A nanobody against a GntR family regulator, swap by swap

The surface this nanobody covers runs from the acidic end of a helix, through a turn, onto a short strand and a neighbouring loop. It belongs to a GntR family transcriptional regulator from Sphingobacteriaceae. None of these binders has been made or tested, so every structure and outcome is computed, not measured.

The target: MFPYKNVINIDKDSKMAVYIQIANAIVNGIRNGTLKAGTHLPGSRELARILSVHRKTVIAAYDELDAQGWINIFPRRYVAVSERIPSLNPRKWNPQTA

The starting nanobody: QVQLQESGGGLVQPGGSLRLSCAASGSSVSINRVGWYRQAPGKQREPVAISYRSGTTNYAEPVKGRFTISRDNAQNKVYLQMNSLKPEDTAVYYCWLIDRRTYPDSWGQGTQVTVSS

Computed backbone of the complex, before any changes:
């Protein structure tokens, strides 16, 4: 299992929103291969407990990841790393977001 | 339940261009992801281009630089501009969509693109 508690280091004093910090950490895990395509992520309540953050913060992080295509959210079922992100993008992630 | 209708396919010479359109209709459609897949005879359906809710796009390697996906969220339409077409692009092109409010994904019926001299 991906060590969410040890890998996601939340800095509440940072100017960067906590949900963005969570999303960026998950993206890093996907990009470096520690989170494989198809891997299930914890539900929002579970991850909020693990990270000691409000559930709304995890929901916001997951929504951002889904909007960028890093994860798939299957409502009332589970959340998983997208299987359709790989080397199809000719540019760096997110520099050409419309 | 989202319904998809492709159009714009046809016969074109190598080097030519086509613009495919996909109209999404049904209940309140809120596009999360939308894209184009293609299937050549005797082959598996393969992704061509995908547009995510953020505006990020991905392209299959054989079409990079030649195809451009775009979308009109106000009209729930998706486009695939195909330039510098090659015989290898000959396939049925399918529109594909995941709506934010409905799951699972939706597929169109396809539009034939034929690139031949």
């Amino acid at each position: 299992m991906f060590p969410y508690k040890n890998v996601i280091n939340i800095d509440k004093d940072s100017k960067m929103a906590v949900y963005i910090q969570i999303a960026n950490a998950i993206v890093n895990g996907i990009r470096n291969g520690t989170l494989k395509a198809g891997t299930h992520l914890p539900g929002s309540r579970e991850l909020a407990r693990i990270l000691s953050v409000h559930r709304k913060t995890v929901i916001a992080a997951y929504d951002e990841l889904d909007a960028q295509g890093w994860i798939n959210i299957f409502p009332r079922r589970y959340v998983a790393v997208s299987e359709r992100i790989p080397s199809l993008n000719p540019r760096k992630w997110n520099p050409q977001t419309a | 339940q989202v319904q998809l209708q492709e159009s714009g396919g046809g016969l074109v010479q190598p080097g030519g261009s086509l613009r495919l359109s996909c109209a999404a209709s049904g209940s309140s459609v809120s596009i999360n992801r939308v894209g184009w897949y293609r299937q050549a005879p005797g082959k598996q359906r393969e992704p061509v281009a995908i547009s995510y809710r953020s505006g990020t796009t991905n392209y299959a390697e054989p079409v990079k630089g030649r195809f451009t996906i775009s979308r009109d969220n106000a009209q729930n339409k998706v486009y695939l501009q195909m330039n510098s077409l090659k015989p290898e692009d000959t396939a049925v092109y399918y529109c594909w969509l995941i709506d934010r409010r409905t799951y699972p994904d939706s597929w169109g019926q396809g539009t034939q693109v034929t690139v031949s001299s």

Numbering is sequential along each chain, with no antibody scheme. Every residue named here from 63 to 97 is the target's, and all others are the binder's.

At the start, CDR1 and CDR2 gather around the target's D63, D66, A67, Q68 and G69. In CDR3, R100 forms a salt bridge with D63 and Y103 rests against F74. Each variant is compared with the working design, the best one so far.

Q: In CDR2, Y52 lies against the target's Q68 and G69, while S54 hydrogen-bonds to the A67 backbone and touches Q68. Is it true that Y52F+S54A would leave binding unaffected?

A: No, predicted binding drops sharply, and no reliable pose emerges. Each swap removes just a hydroxyl, and the contacts don't explain so large a loss.

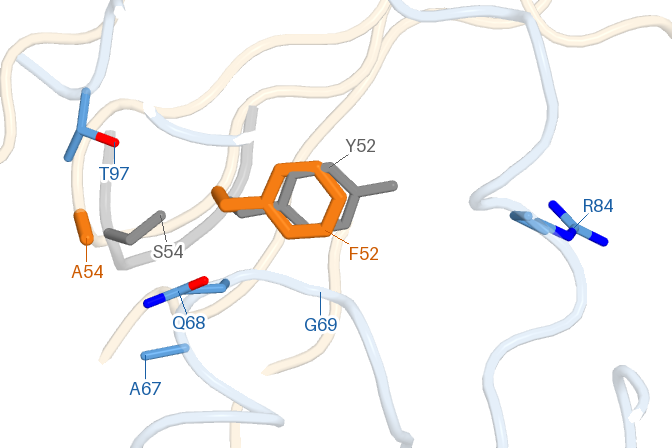
Y52F+S54A on the earlier pose near A67, Q68 and G69, with old side chains gray, new ones orange and target residues blue. Only one of the repeated predictions is pictured each time, with dashes for its possible hydrogen bonds; the discussion ignores those that don't recur across predictions.

Q: R33 in CDR1 forms a salt bridge with the target's D66 and hydrogen-bonds to N72, S82 and the D66 and I71 backbones. Y59 in CDR2 only grazes L88 and N89. Briefly: R33H+Y59R and binding?

A: Predicted binding is impaired, and the pose is uncertain. Shorter and mostly neutral, histidine probably cannot maintain arginine's network, though Y59R may contribute.

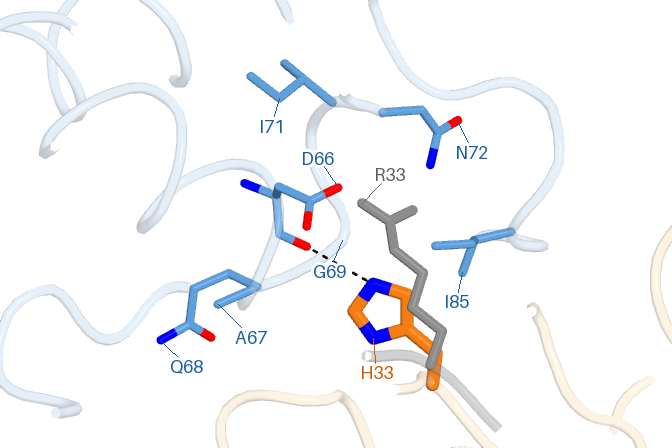
R33H near the target's D66, I71 and N72.

Q: S54 sits against the target's A67 and Q68, and D105 in CDR3 has no lasting contact. After S54A+D105E, does the binder bind more or less avidly?

A: More avidly, the prediction says, and this becomes the working design. A54 loses the hydroxyl's bond but keeps the main-chain bond to A67 and the packing. E105 still makes no steady contact. The pose shifts: T56, T57 and N58 gain hydrogen bonds to the backbones of Q68, S87 and I85 respectively, while R33 releases S82. CDR2 may be seating better, but neither swap can be credited alone.

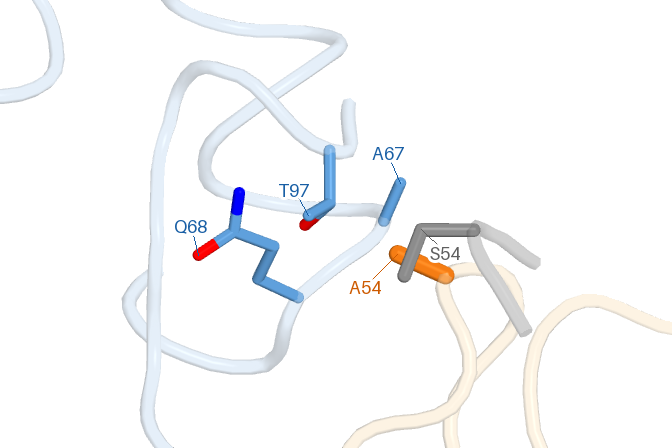
S54A beside the target's A67 and Q68.

Q: Y52 covers the target's Q68 and G69, while G55 in CDR2 has no regular partner. Is it true that Y52R+G55L would leave binding unaffected?

A: No, modelled binding falls steeply, with no convincing placement. Arginine may pack less well than a ring, or the turn may need glycine's flexibility.

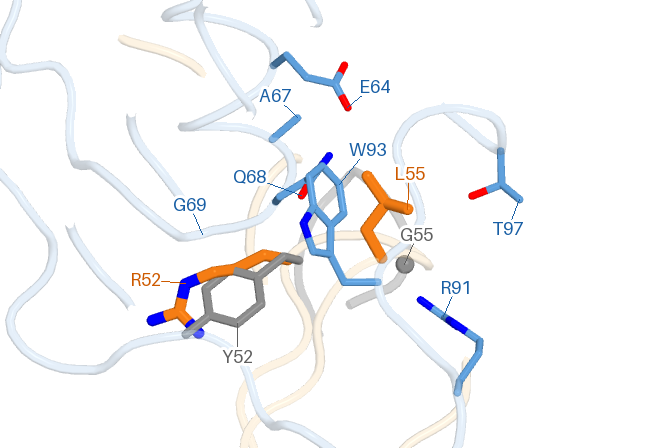
Y52R+G55L on the earlier pose, near the target's A67, Q68 and G69.

Q: In CDR2, T56 hydrogen-bonds to the target's Q68 backbone, and T57 makes a main-chain bond with S87. Briefly: T56H+T57Q and binding?

A: Predicted binding improves, so both swaps join the working design. H56 keeps the backbone bond and also packs against Q68, while Q57 has no stable contact. In the shifted pose, R33 gains contact with G69 and N58 loses its bond to I85. Closer packing around the target's turn may outweigh the lost bonds.

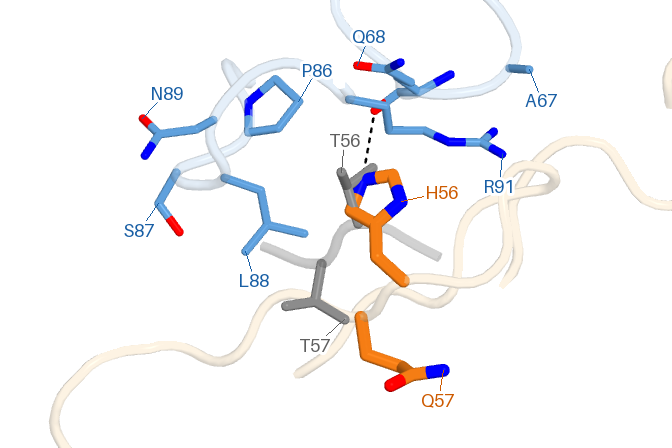
T56H+T57Q near the target's Q68, P86 and S87.

Q: Y52 now touches the target's P86 as well as Q68 and G69, and N58 in CDR2 also meets P86. After Y52S+N58Y, does the binder bind more or less avidly?

A: Much less avidly, by prediction, and the complex has no dependable pose. Serine probably leaves a gap where the ring was, and tyrosine at 58 might crowd P86.

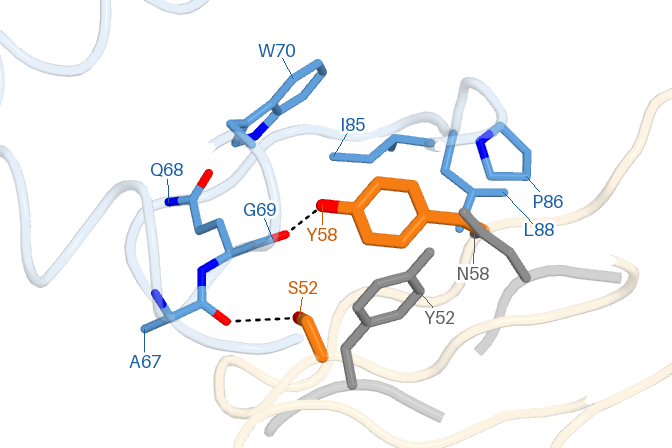
Y52S+N58Y near the target's Q68, G69 and P86.

Q: Next to Y52 and its patch, R53 forms salt bridges with the target's D63 and D66 and leans on A67. Is it true that Y52F+R53K would leave binding unaffected?

A: No, computed binding drops heavily, and the pose is unresolved. Lysine keeps the charge but lacks arginine's broad guanidinium group, which may be needed to span both aspartates. This pair alone cannot assign the blame.

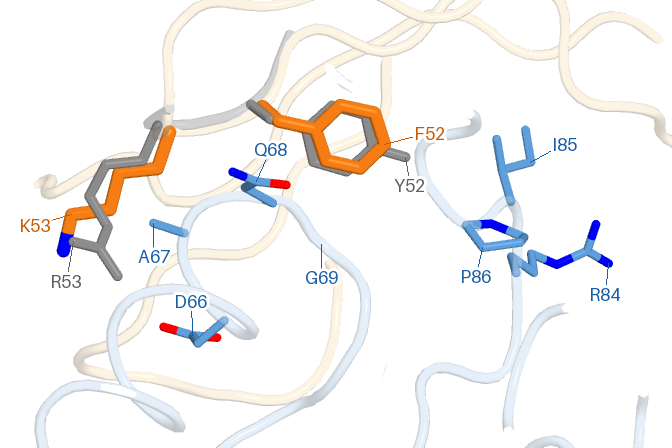
Y52F+R53K near the target's D66, A67, Q68 and G69.

Q: Y52 rests on the target's Q68, G69 and P86. Briefly: Y52F by itself and binding?

A: No real effect is predicted, and the working design keeps tyrosine. F52 still covers Q68 and G69, though not P86. The hydroxyl looks dispensable here, which points to R53K in the previous variant. F52 and A54 also coexist here, so the first variant's loss may depend on its different background.

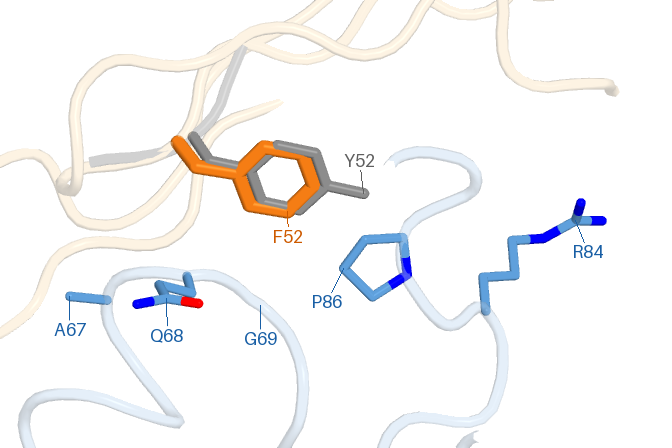
Y52F beside the target's Q68, G69 and P86.

Q: Y52 presents its ring to the same target patch. After Y52E, does the binder bind more or less avidly?

A: Far less avidly in the model, which finds no trustworthy pose. Glutamate gives up the flat packing surface and brings negative charge toward an already acidic region, both plausible costs.

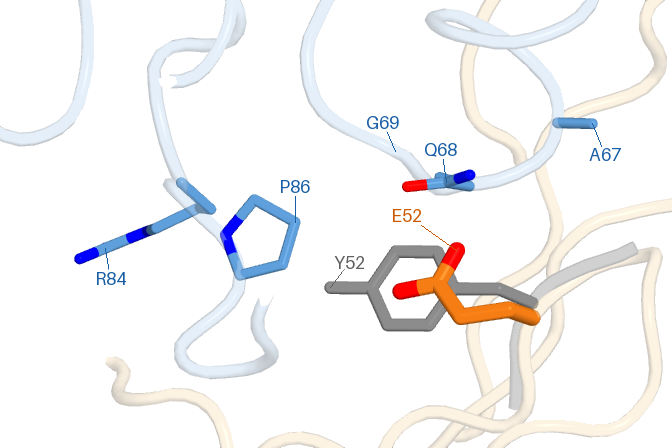
Y52E on the earlier pose, near the target's Q68, G69 and P86.

Q: N32 in CDR1 hydrogen-bonds to the target's D66, and R53 pairs with both D63 and D66. Is it true that N32F+R53P would leave binding unaffected?

A: No, a large drop is predicted, with no clear docking position. Neither new side chain can hydrogen-bond to an aspartate, and proline may also distort CDR2.

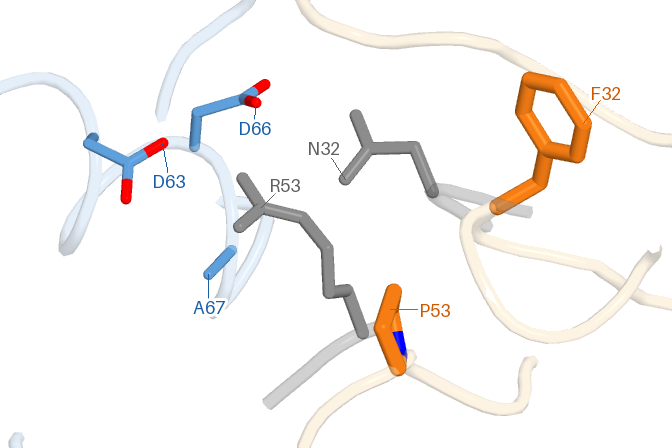
N32F+R53P on the earlier pose, near the target's D63, D66 and A67.

Q: N32 bonds to the target's D66, and Y52 lies over Q68, G69 and P86. Briefly: N32T+Y52E and binding?

A: Predicted binding suffers badly, and no firm pose appears. Y52E does that by itself, so we learn little about threonine at 32.

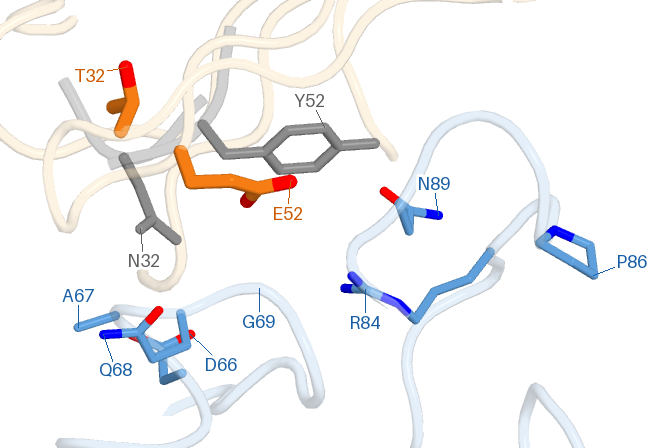
N32T+Y52E near the target's D66, Q68, G69 and P86.

Q: R33 ties together the target's D66, I71 and N72 and touches G69. After R33Y, does the binder bind more or less avidly?

A: Much less avidly, as computed, without a credible pose. Tyrosine has neither the charge nor the multiple hydrogen-bond donors that this site seems to need, consistent with the earlier histidine variant.

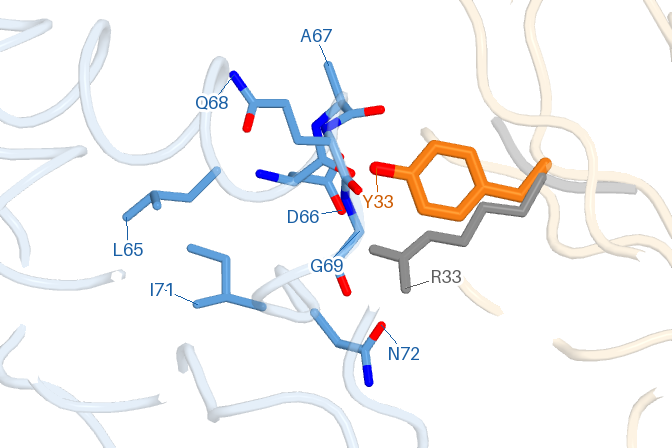
R33Y on the earlier pose, near the target's D66, I71 and N72.

Q: N32 hydrogen-bonds to the target's D66, and Y103 in CDR3 packs against F74. Is it true that N32R+Y103F would leave binding unaffected?

A: No, predicted binding drops a long way. Yet R32 forms a salt bridge with D66 and a hydrogen bond to N72, F103 still meets F74, and H56 gains contact with R91. These contacts don't explain the loss, although a third arginine around D66 might crowd R33 and R53.

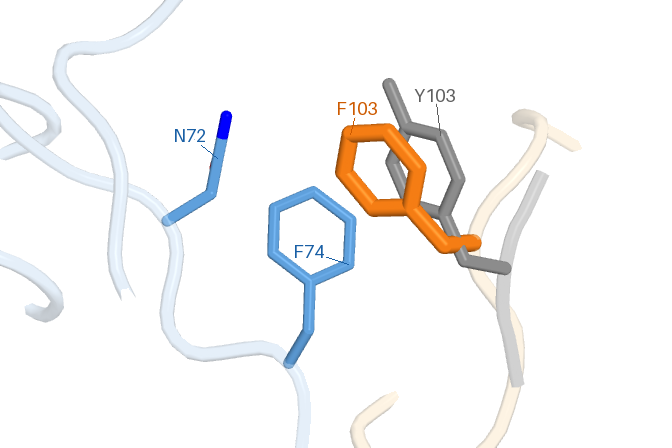
Y103F near the target's N72 and F74, with the old binder laid onto the new pose.

Q: R53 bridges the target's D63 and D66, while H56 touches Q68 and bonds to its backbone. Briefly: R53N+H56F and binding?

A: The model shows severe impairment and cannot place the binder with confidence. Asparagine is short and uncharged, and phenylalanine's ring offers no hydrogen bond, so either could be responsible.

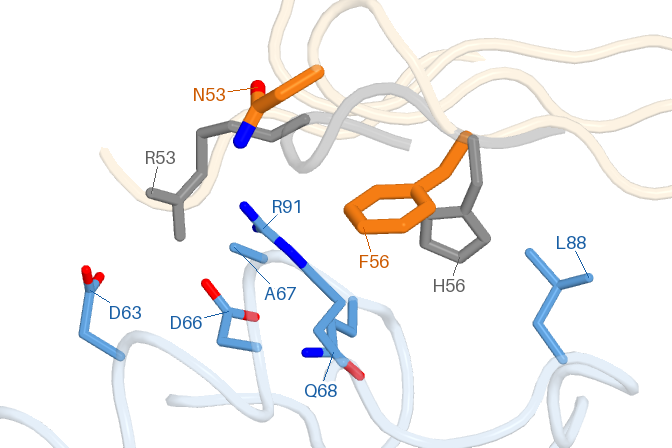
R53N+H56F on the earlier pose, near the target's D63, D66 and Q68.

Q: Besides its salt bridges, R53 packs against the target's A67. After R53L, does the binder bind more or less avidly?

A: Far less avidly, according to the prediction, and the pose is again in doubt. Leucine could pack against alanine but offers the aspartates nothing. Together with the lysine result, this suggests that arginine's charge and shape both matter.

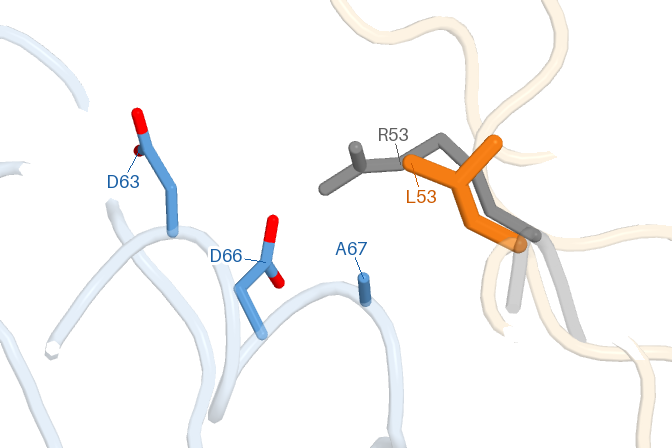
R53L beside the target's D63, D66 and A67.

Q: Y52 covers the target's Q68, G69 and P86, and Y103 meets F74. Is it true that Y52M+Y103I would leave binding unaffected?

A: No, expected binding falls sharply, with no well-defined pose. Both replacements are hydrophobic but neither is aromatic, so ring shape probably matters at one or both positions.

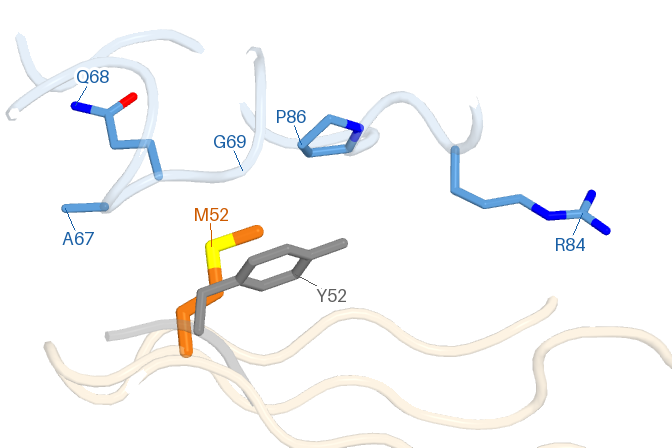
Y52M on the earlier pose, near the target's Q68, G69 and P86.

Q: A54 nestles against the target's A67 and Q68, with a main-chain bond to A67. Briefly: A54Y and binding?

A: Predicted binding is greatly weakened, and no secure pose remains. With the two backbones this close, there is probably no room for a ring.

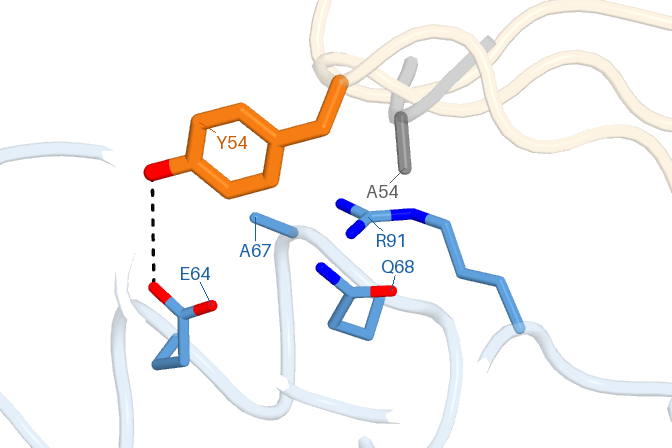
A54Y near the target's E64, A67 and Q68.

Q: H56 packs against the target's Q68 and hydrogen-bonds to its backbone. After H56N, does the binder bind more or less avidly?

A: More avidly, the model suggests, and the swap is kept. N56 makes the same contacts, so they don't explain the gain. Its smaller amide may simply fit more comfortably.

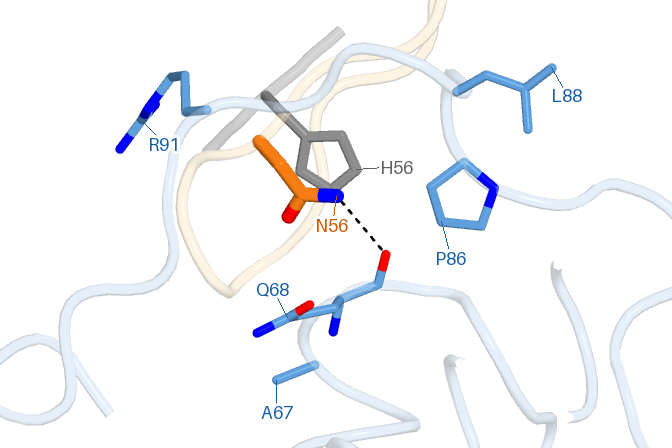
H56N near the target's A67, Q68 and P86.

That last variant is the best overall. It carries S54A+T56N+T57Q+D105E and is predicted to bind far better than the start, though confidence in its modelled interface is only moderate.

The final sequence: QVQLQESGGGLVQPGGSLRLSCAASGSSVSINRVGWYRQAPGKQREPVAISYRAGNQNYAEPVKGRFTISRDNAQNKVYLQMNSLKPEDTAVYYCWLIDRRTYPESWGQGTQVTVSS

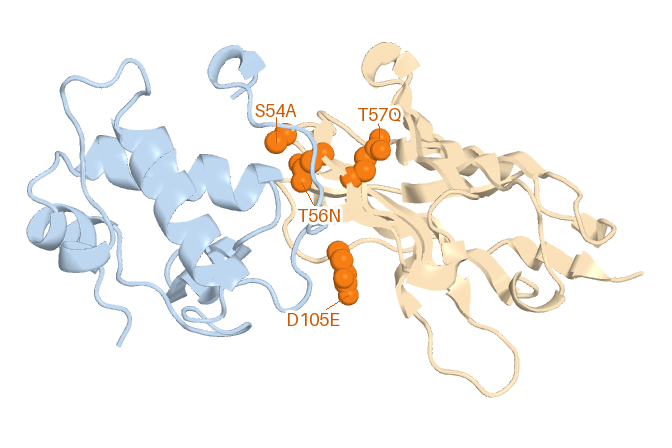
The whole final complex, with the target pale blue, the binder pale orange and side chains that differ from the start as orange spheres.

So what does this target want? The predictions favor arginine at binder positions 33 and 53, the first linking the target's D66 to I71 and N72, the second spanning D63 and D66. The binder's N32 and R100 back them up at the same aspartates, and Y103 covers F74, though none of those three is swapped alone.

Over the target's A67, Q68 and G69, the predictions favor a close-fitting CDR2: an aromatic ring at 52, a small residue such as alanine at 54, and a compact polar side chain at 56, with asparagine the best tried. They argue against replacing either key arginine, even with lysine at 53, against an acid or other non-aromatic residue at 52, and against bulk at 54. Nor is an extra salt bridge at D66 enough to ensure better predicted binding.